# Varying an antibody against a PAS domain S-box protein

The target is a PAS domain S-box protein from Niallia circulans: MNVNDTPSLDFFRILVEHVSDWIWQLNEHWQFTYSNSIVEEILGYSSAEILGQSLFSYIKADEIPTLKTKLSTAKENNKTLYNMDFTMIHRNGYDVLIETNAKPIINSQNIAIGYSGINRDITLWKKNQERATITRYN

The starting antibody Fv, numbered sequentially along each chain: VH: DVQLQESGPGLVKPSQSLSLTCSVTGYSIDDYPQWSWIRQFPGNKLEWMGYINVQDKTSFNPSLKSRFSITRDTSKNQFFLKLNSVTTEDTATYYCTRDSLDINAMGFWGQGTSVTVSS VL: DIQLTQTTSSLSASLGDRVTISCRASQDNNAIYNWYQQKPDGTVKLLIYYTTLLESGVPSRFTASGSGRDYSLAISNLEQEDIATYFCQQKLPPRNTFGGGTKLEIK

The two are predicted to dock like this:
């Protein structure tokens, strides 16, 4: 980037569409208001399918109560979600391990009205870490 | 208080179209919950028919896809079903529901309206 | 093609009994399971959401459990107001499937 140039909206859109991470926005009710196309690679749902859906429709059932508490507390305190791990469910019913990083969307009254963030599929990374652990020295 | 109320004809002739209205009070339908139709056949079997959401996106049970539509009128806070080419197998009690997104379940149901399809 | 089976269509029990209503899925797909009560007058209310969580205002004598393909609703200390038909529901978008229902009667 040149020091005084502002990136175009087209450049930003191209960058967001070509990252390997799932980029999203949620409203204050934890419903998807934006998603890039990477969600289809990760969960098997198109971005159009998940718009308007609750985040919790895609969370492993036994993790939902804990996650709702963590998210509600974070929202009440305008807190960033930092390296938060949880399990989502693929369209075909299998587990996908997700690491999330997200920031609150703050209105003019300093109240969180949603979150925007990045989800990373860490399923493969965790499998590779487990393989490396198994094969070391033994 | 969120309330849903179904209305429409109780009797429809075969091959005609069934039209039902769900009137919602205490909550705006121009919001992100899913607004659904469910029917209950004689013998108690429940069938989810489909939903409409805030972006007018619909999703339908595959068994109904070619005959069924859902629309809404946000100015009246109502949503509608239309089922074309009905047969006696469409005789059922029809419920409208709100799928409460924070619990991912149908927390609010209308009282149901009975529809008979006969000559 | 997901099916949700409640093999017992009708169940008769005495006041104060404990009853268990079963729901079996045709596949283990990590779906969410809800339970609904339909009173004889046709009114329907939510009892259980997210497989095990009790809806507000529902008596604690209702409990639910399950994993994999097998899910159940238990009613302890059965009361007259519990006369109803009970339905399980499976949800994993876009799927939304109900069981066939279990009618509970009091002897």
């Amino acid at each position: 980037m040149n020091v005084n140039d502002t990136p175009s909206l087209d450049f930003f859109r191209i960058l967001v569409e070509h990252v390997s991470d799932w980029i999203w926005q949620l409203n204050e009710h934890w419903q998807f208001t934006y998603s890039n196309s990477i969600v289809e690679e990760i969960l098997g749902y198109s971005s159009a399918e998940i718009l308007g859906q609750s985040l919790f429709s895609y969370i492993k059932a036994d993790e939902i109560p804990t996650l709702k508490t963590k998210l509600s507390t974070a929202k009440e305190n305008n807190k960033t979600l930092y390296n938060m791990d949880f399990t989502m469910i693929h369209r075909n019913g299998y587990d996908v391990l997700i690491e999330t990083n997200a920031k609150p969307i703050i209105n003019s009254q300093n109240i969180a009205i949603g979150y925007s963030g990045i989800n990373r599929d860490i399923t493969l990374w965790k499998k590779n870490q487990e393989r490396a652990t198994i094969t070391r020295y033994n | 208080d969120v309330q849903l109320q179904e209305s429409g004809p109780g009797l429809v002739k075969p091959s005609q179209s069934l039209s039902l209205t769900c009137s919602v009070t205490g909550y705006s339908i121009d919001d992100y919950p899913q607004w659904s139709w469910i029917r209950q056949f004689p013998g108690n079997k429940l069938e989810w028919m489909g939903y409409i959401n805030v972006q007018d996106k619909t999703s339908f049970n595959p068994s109904l896809k070619s005959r069924f539509s859902i629309t809404r009128d946000t100015s009246k806070n109502q949503f509608f079903l239309k089922l074309n080419s009905v047969t006696t197998e469409d005789t059922a009690t029809y419920y409208c529901t709100r799928d409460s997104l924070d619990i991912n379940a149908m927390g609010f149901w209308g009282q149901g309206t009975s529809v008979t399809v006969s000559s | 093609d997901i099916q949700l089976t409640q093999t017992t269509s009708s169940l008769s029990a005495s006041l104060g009994d404990r009853v268990t209503i079963s729901c079996r899925a045709s596949q283990d797909n990590n779906a969410i399971y809800n339970w609904y009560q339909q009173k004889p007058d046709g009114t329907v209310k939510l009892l259980i959401y997210y497989t095990t969580l009790l809806e507000s205002g529902v008596p604690s004598r209702f409990t639910a459990s399950g994993s994999g393909r097998d899910y159940s609703l238990a009613i302890s200390n059965l009361e007259q107001e519990d006369i109803a038909t009970y339905f399980c529901q499976q949800k994993l978008p876009p799927r939304n499937t109900f069981g066939g229902g279990t009618k509970l009667e009091i002897k």

All structures and binding effects here are computed, not measured.

## 1. Heavy-chain Y32W and D102S

Y32 in CDR-H1 rests against target N27 and Q31, while D102 in CDR-H3 hydrogen-bonds to the target's K68 backbone. Does this variant gain or lose affinity?

Prediction: It loses a great deal. No reliable pose emerges to explain why, and the starting design remains our template.

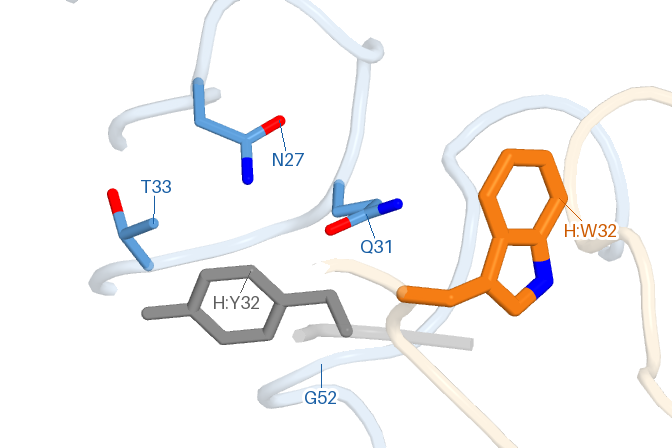
Heavy-chain Y32W overlaid on the template's pose near target N27 and Q31, with the old side chain gray, the new orange and target residues blue. These views use one predicted model apiece and draw its polar contacts as dashes; a bond that most other predictions lack is treated as absent in the text.

## 2. Heavy-chain Y32L, K57G and D102Q

Y32 and D102 change again, along with K57 in CDR-H2, which hydrogen-bonds to the target's A48 backbone. Would the grip tighten or loosen?

Prediction: It loosens, and the pose is uncertain. Losing an aromatic ring and two charges together may be too disruptive.

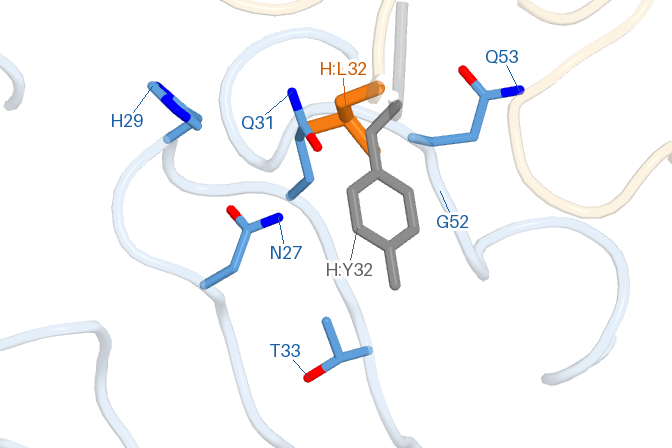
Heavy-chain Y32L overlaid on the template's pose near target N27 and Q31.

## 3. Heavy-chain N104D, light-chain L92T

N104 hydrogen-bonds to target S57, and L92 in CDR-L3 leans on target I89. What happens to affinity?

Prediction: It falls. Without a dependable pose, a buried charge or lost hydrophobic packing are only guesses at the cause.

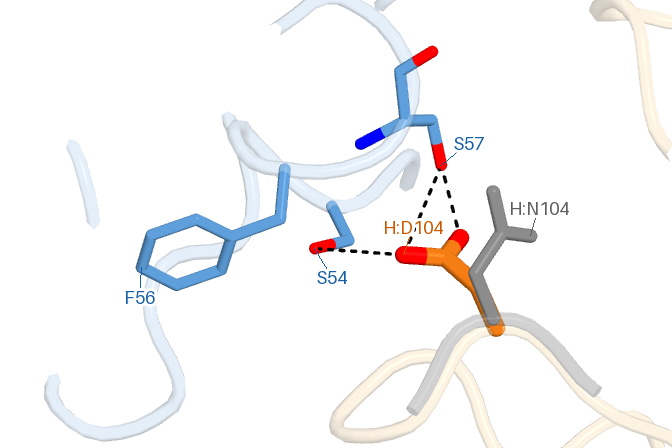
Heavy-chain N104D with target S54, F56 and S57.

## 4. Heavy-chain Q34Y, light-chain I32V

Q34 grazes target Q53, while I32 in CDR-L1 brushes target F56, S57 and I64. How is affinity affected?

Prediction: It decreases sharply, with no convincing pose. Such faint contacts explain little, though tyrosine may be too bulky here.

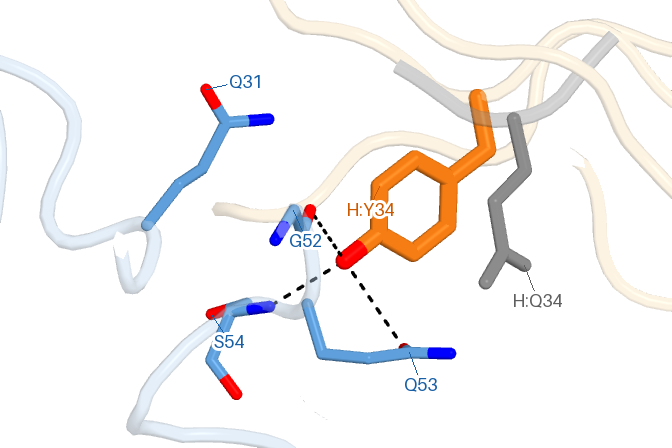
Heavy-chain Q34Y with target G52 and Q53.

## 5. Heavy-chain Y32H and L101R, light-chain R95G

Y32 touches target N27 and Q31. L101 sits against target Q31 and S54, sharing a backbone hydrogen bond with S54. R95 hydrogen-bonds to the target's R91 backbone. With all three replaced, does binding drop?

Prediction: Yes, steeply. The pose is unresolved, but a long, charged arginine may suit leucine's spot poorly.

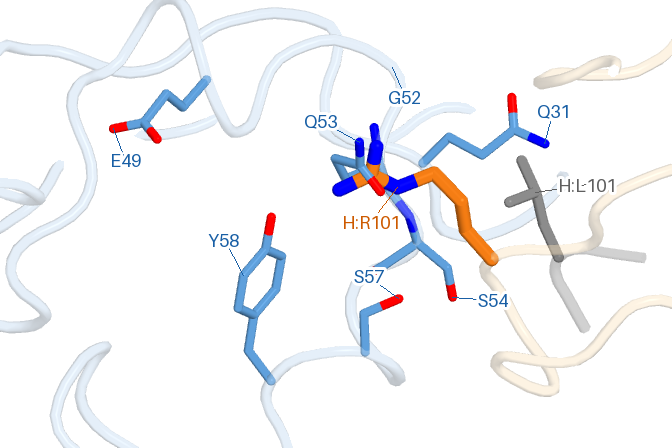
Heavy-chain L101R overlaid on the template's pose near target Q31 and S54.

## 6. Heavy-chain K57V, light-chain L53F and P94L

K57 bonds to the target's A48 backbone, L53 in CDR-L2 meets target P65, and P94 just reaches target R91. Is affinity gained or lost?

Prediction: It is gained, and this variant becomes the template. V57 packs against target L51, F53 keeps P65, and L94 reaches Y45 and E49. The added hydrophobic packing plausibly outweighs losses elsewhere, including light-chain L92's contact with target I89.

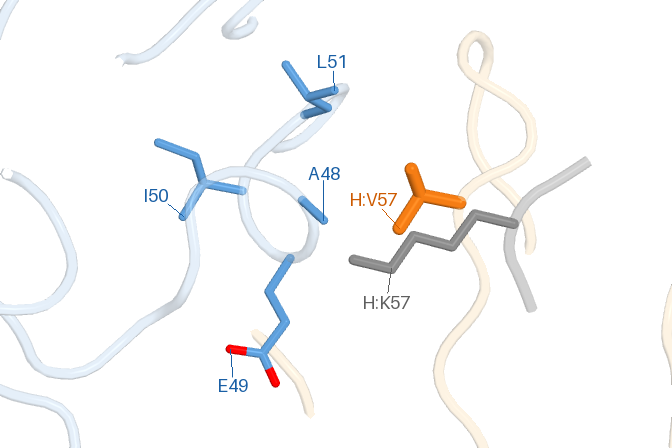
Heavy-chain K57V with target A48 and L51.

## 7. Heavy-chain Y51D and N104E, light-chain P93T

Y51 packs against and hydrogen-bonds to target Q53. N104 bonds to target S57 and the F56 backbone, and P93 nestles against target Y45, S57 and Y58. Tighter or looser?

Prediction: Much looser, with no trustworthy pose. Two new negative charges may disturb the hydrogen bonding, and threonine lacks proline's ring for stacking against tyrosines.

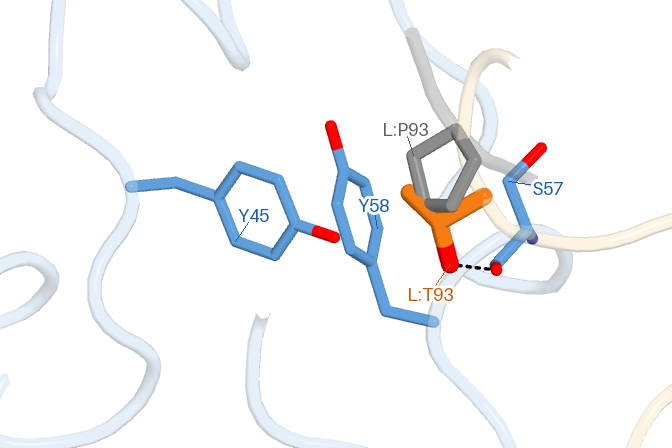
Light-chain P93T with target Y45, S57 and Y58.

## 8. Heavy-chain Y32T and V57A, light-chain F53L

Y32 now touches target H29 and shares a backbone hydrogen bond with Q31. V57 covers target L51, and F53 meets target P65. What does shrinking all three do?

Prediction: Nothing meaningful, so the template stands. T32 keeps both contacts and adds packing on target Q31, while A57 and L53 only graze the target. These side chains may contribute little, or their effects may cancel.

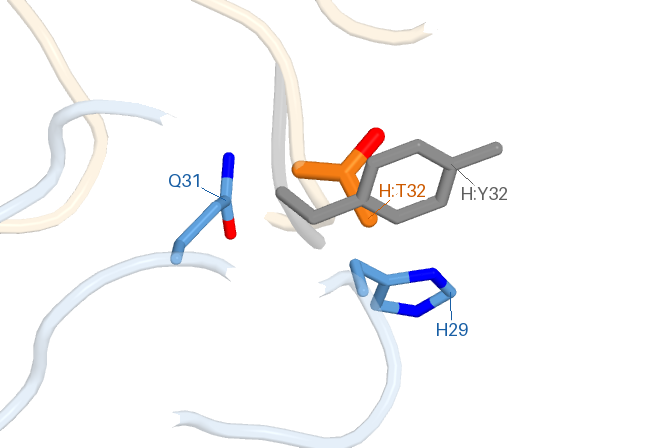
Heavy-chain Y32T with target H29 and Q31.

## 9. Heavy-chain P33V and Q55E

P33 skims target Q31, and Q55 lies against target L51 and G52. What is the effect on affinity?

Prediction: None discernible, and neither mutation is kept. The pose shifts, E55 retains only target L51, and V33 remains peripheral. Gained and lost contacts appear to balance.

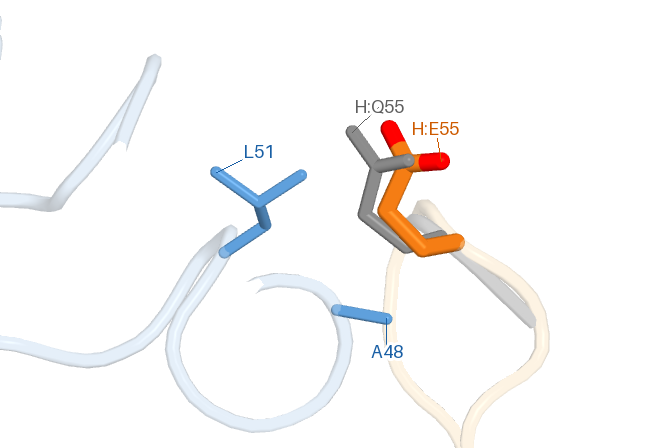
Heavy-chain Q55E near target A48 and L51, with the old binder overlaid on the new pose.

## 10. Heavy-chain Y51H, light-chain F53Y and P93W

Y51 engages target Q53, F53 meets target P65, and P93 contacts target Y45, S57 and Y58. Would these swaps reduce binding?

Prediction: Yes, greatly, and no pose is credible. Tryptophan may overfill proline's niche, or histidine may fall short of target Q53.

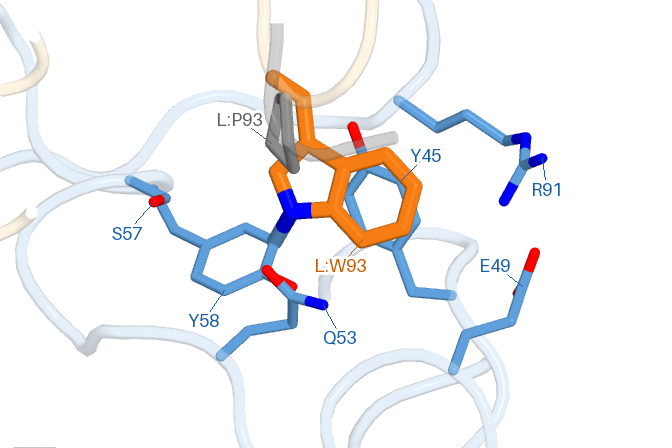
Light-chain P93W with target Y45, S57 and Y58.

## 11. Heavy-chain I103D, light-chain R95T

I103 only brushes target K68, and R95 now has no consistent target contact. Does this variant gain or lose affinity?

Prediction: It gains, becoming the template. Neither new residue holds a steady contact, so the effect looks indirect. The pose shifts, bringing heavy-chain L101 and D102 onto target H29 and heavy-chain V57 onto A48.

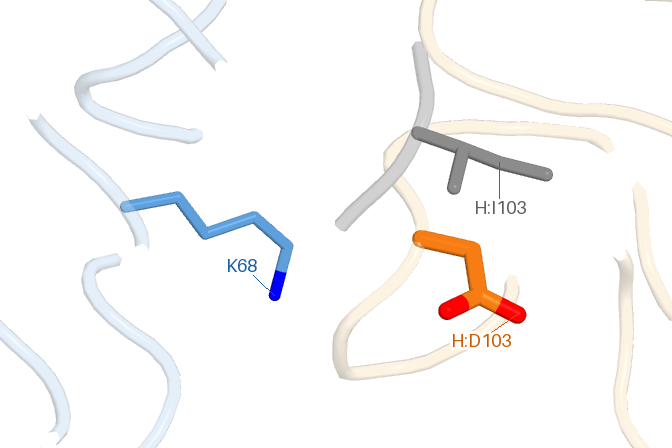
Heavy-chain I103D with target K68.

## 12. Light-chain Y50F and L94I

Y50 in CDR-L2 spans target F56, I64 and K68, while L94 touches target Y45 and E49. Would the grip tighten or loosen?

Prediction: It loosens considerably. F50 loses target F56, I94 loses E49, and the pose moves, breaking CDR-H3's contacts with target H29. The hydroxyl or leucine's shape may help position the antibody.

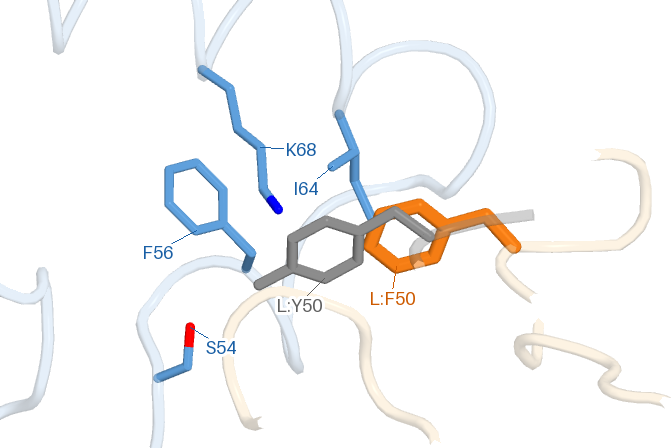
Light-chain Y50F with target F56, I64 and K68.

## 13. Heavy-chain Y32R and V57P, light-chain P93M

Y32 now contacts target Q31, T33 and G52, and V57 contacts target A48 and E49. P93 meets target Y45, S57 and Y58 and shares a backbone hydrogen bond with Q53. What happens to affinity?

Prediction: It plunges, leaving no reliable pose. Adding one proline and removing another could reshape both loops.

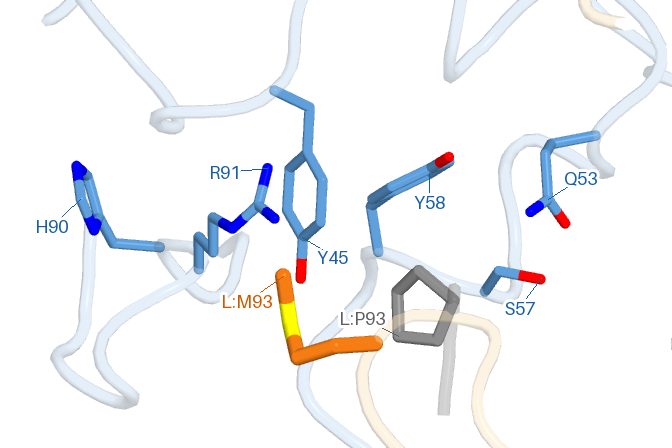
Light-chain P93M overlaid on the template's pose near target Y45, S57 and Y58.

## 14. Heavy-chain P33V and Q34I

P33 skims target Q31 and G52, and Q34 now hydrogen-bonds to target Q53. How does affinity respond?

Prediction: It increases, and both mutations are kept. I34 trades the hydrogen bond for packing against target G52 and Q53, while heavy-chain Y32 and V54 gain contact with L51. V33 stays peripheral and came out level alongside Q55E, so I34 is the likelier contributor, though it is never tested alone.

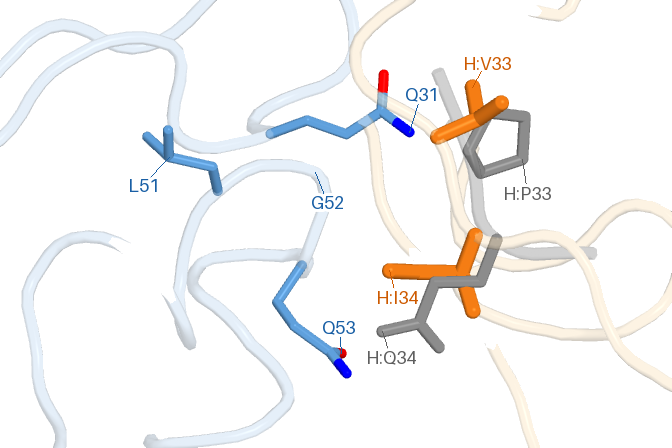
Heavy-chain Q34I and P33V with target Q31, G52 and Q53.

## What the target wants

Variant 14 is the best overall, predicted to bind far better than the start, with a confidently modelled interface. It carries heavy-chain P33V, Q34I, K57V and I103D, plus light-chain L53F, P94L and R95T.

Its sequence: VH: DVQLQESGPGLVKPSQSLSLTCSVTGYSIDDYVIWSWIRQFPGNKLEWMGYINVQDVTSFNPSLKSRFSITRDTSKNQFFLKLNSVTTEDTATYYCTRDSLDDNAMGFWGQGTSVTVSS VL: DIQLTQTTSSLSASLGDRVTISCRASQDNNAIYNWYQQKPDGTVKLLIYYTTFLESGVPSRFTASGSGRDYSLAISNLEQEDIATYFCQQKLPLTNTFGGGTKLEIK

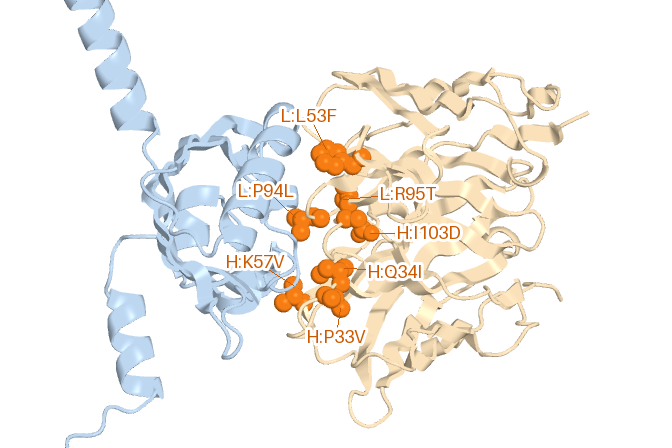
The final complex, with the target pale blue, the binder pale orange and mutated side chains as orange spheres.

Because mutations come in groups, each preference is an inference. The predictions favor compact hydrophobic residues at heavy-chain 34, 54 and 57 along the target's A48–Q53 stretch. They also favor keeping hydrogen bonds from heavy-chain Y51 to target Q53, N104 to S57 and D102 to H29, with heavy-chain L101 packing against H29.

On the light chain, they favor P93 against target Y45 and Y58, leucine at 94 beside it, and Y50 across target F56, I64 and K68.

They argue against replacing light-chain P93, making heavy-chain 104 acidic, putting tyrosine at heavy-chain 34, or combining light-chain Y50F with L94I. At heavy-chain 32, threonine is the only replacement seen without a predicted loss.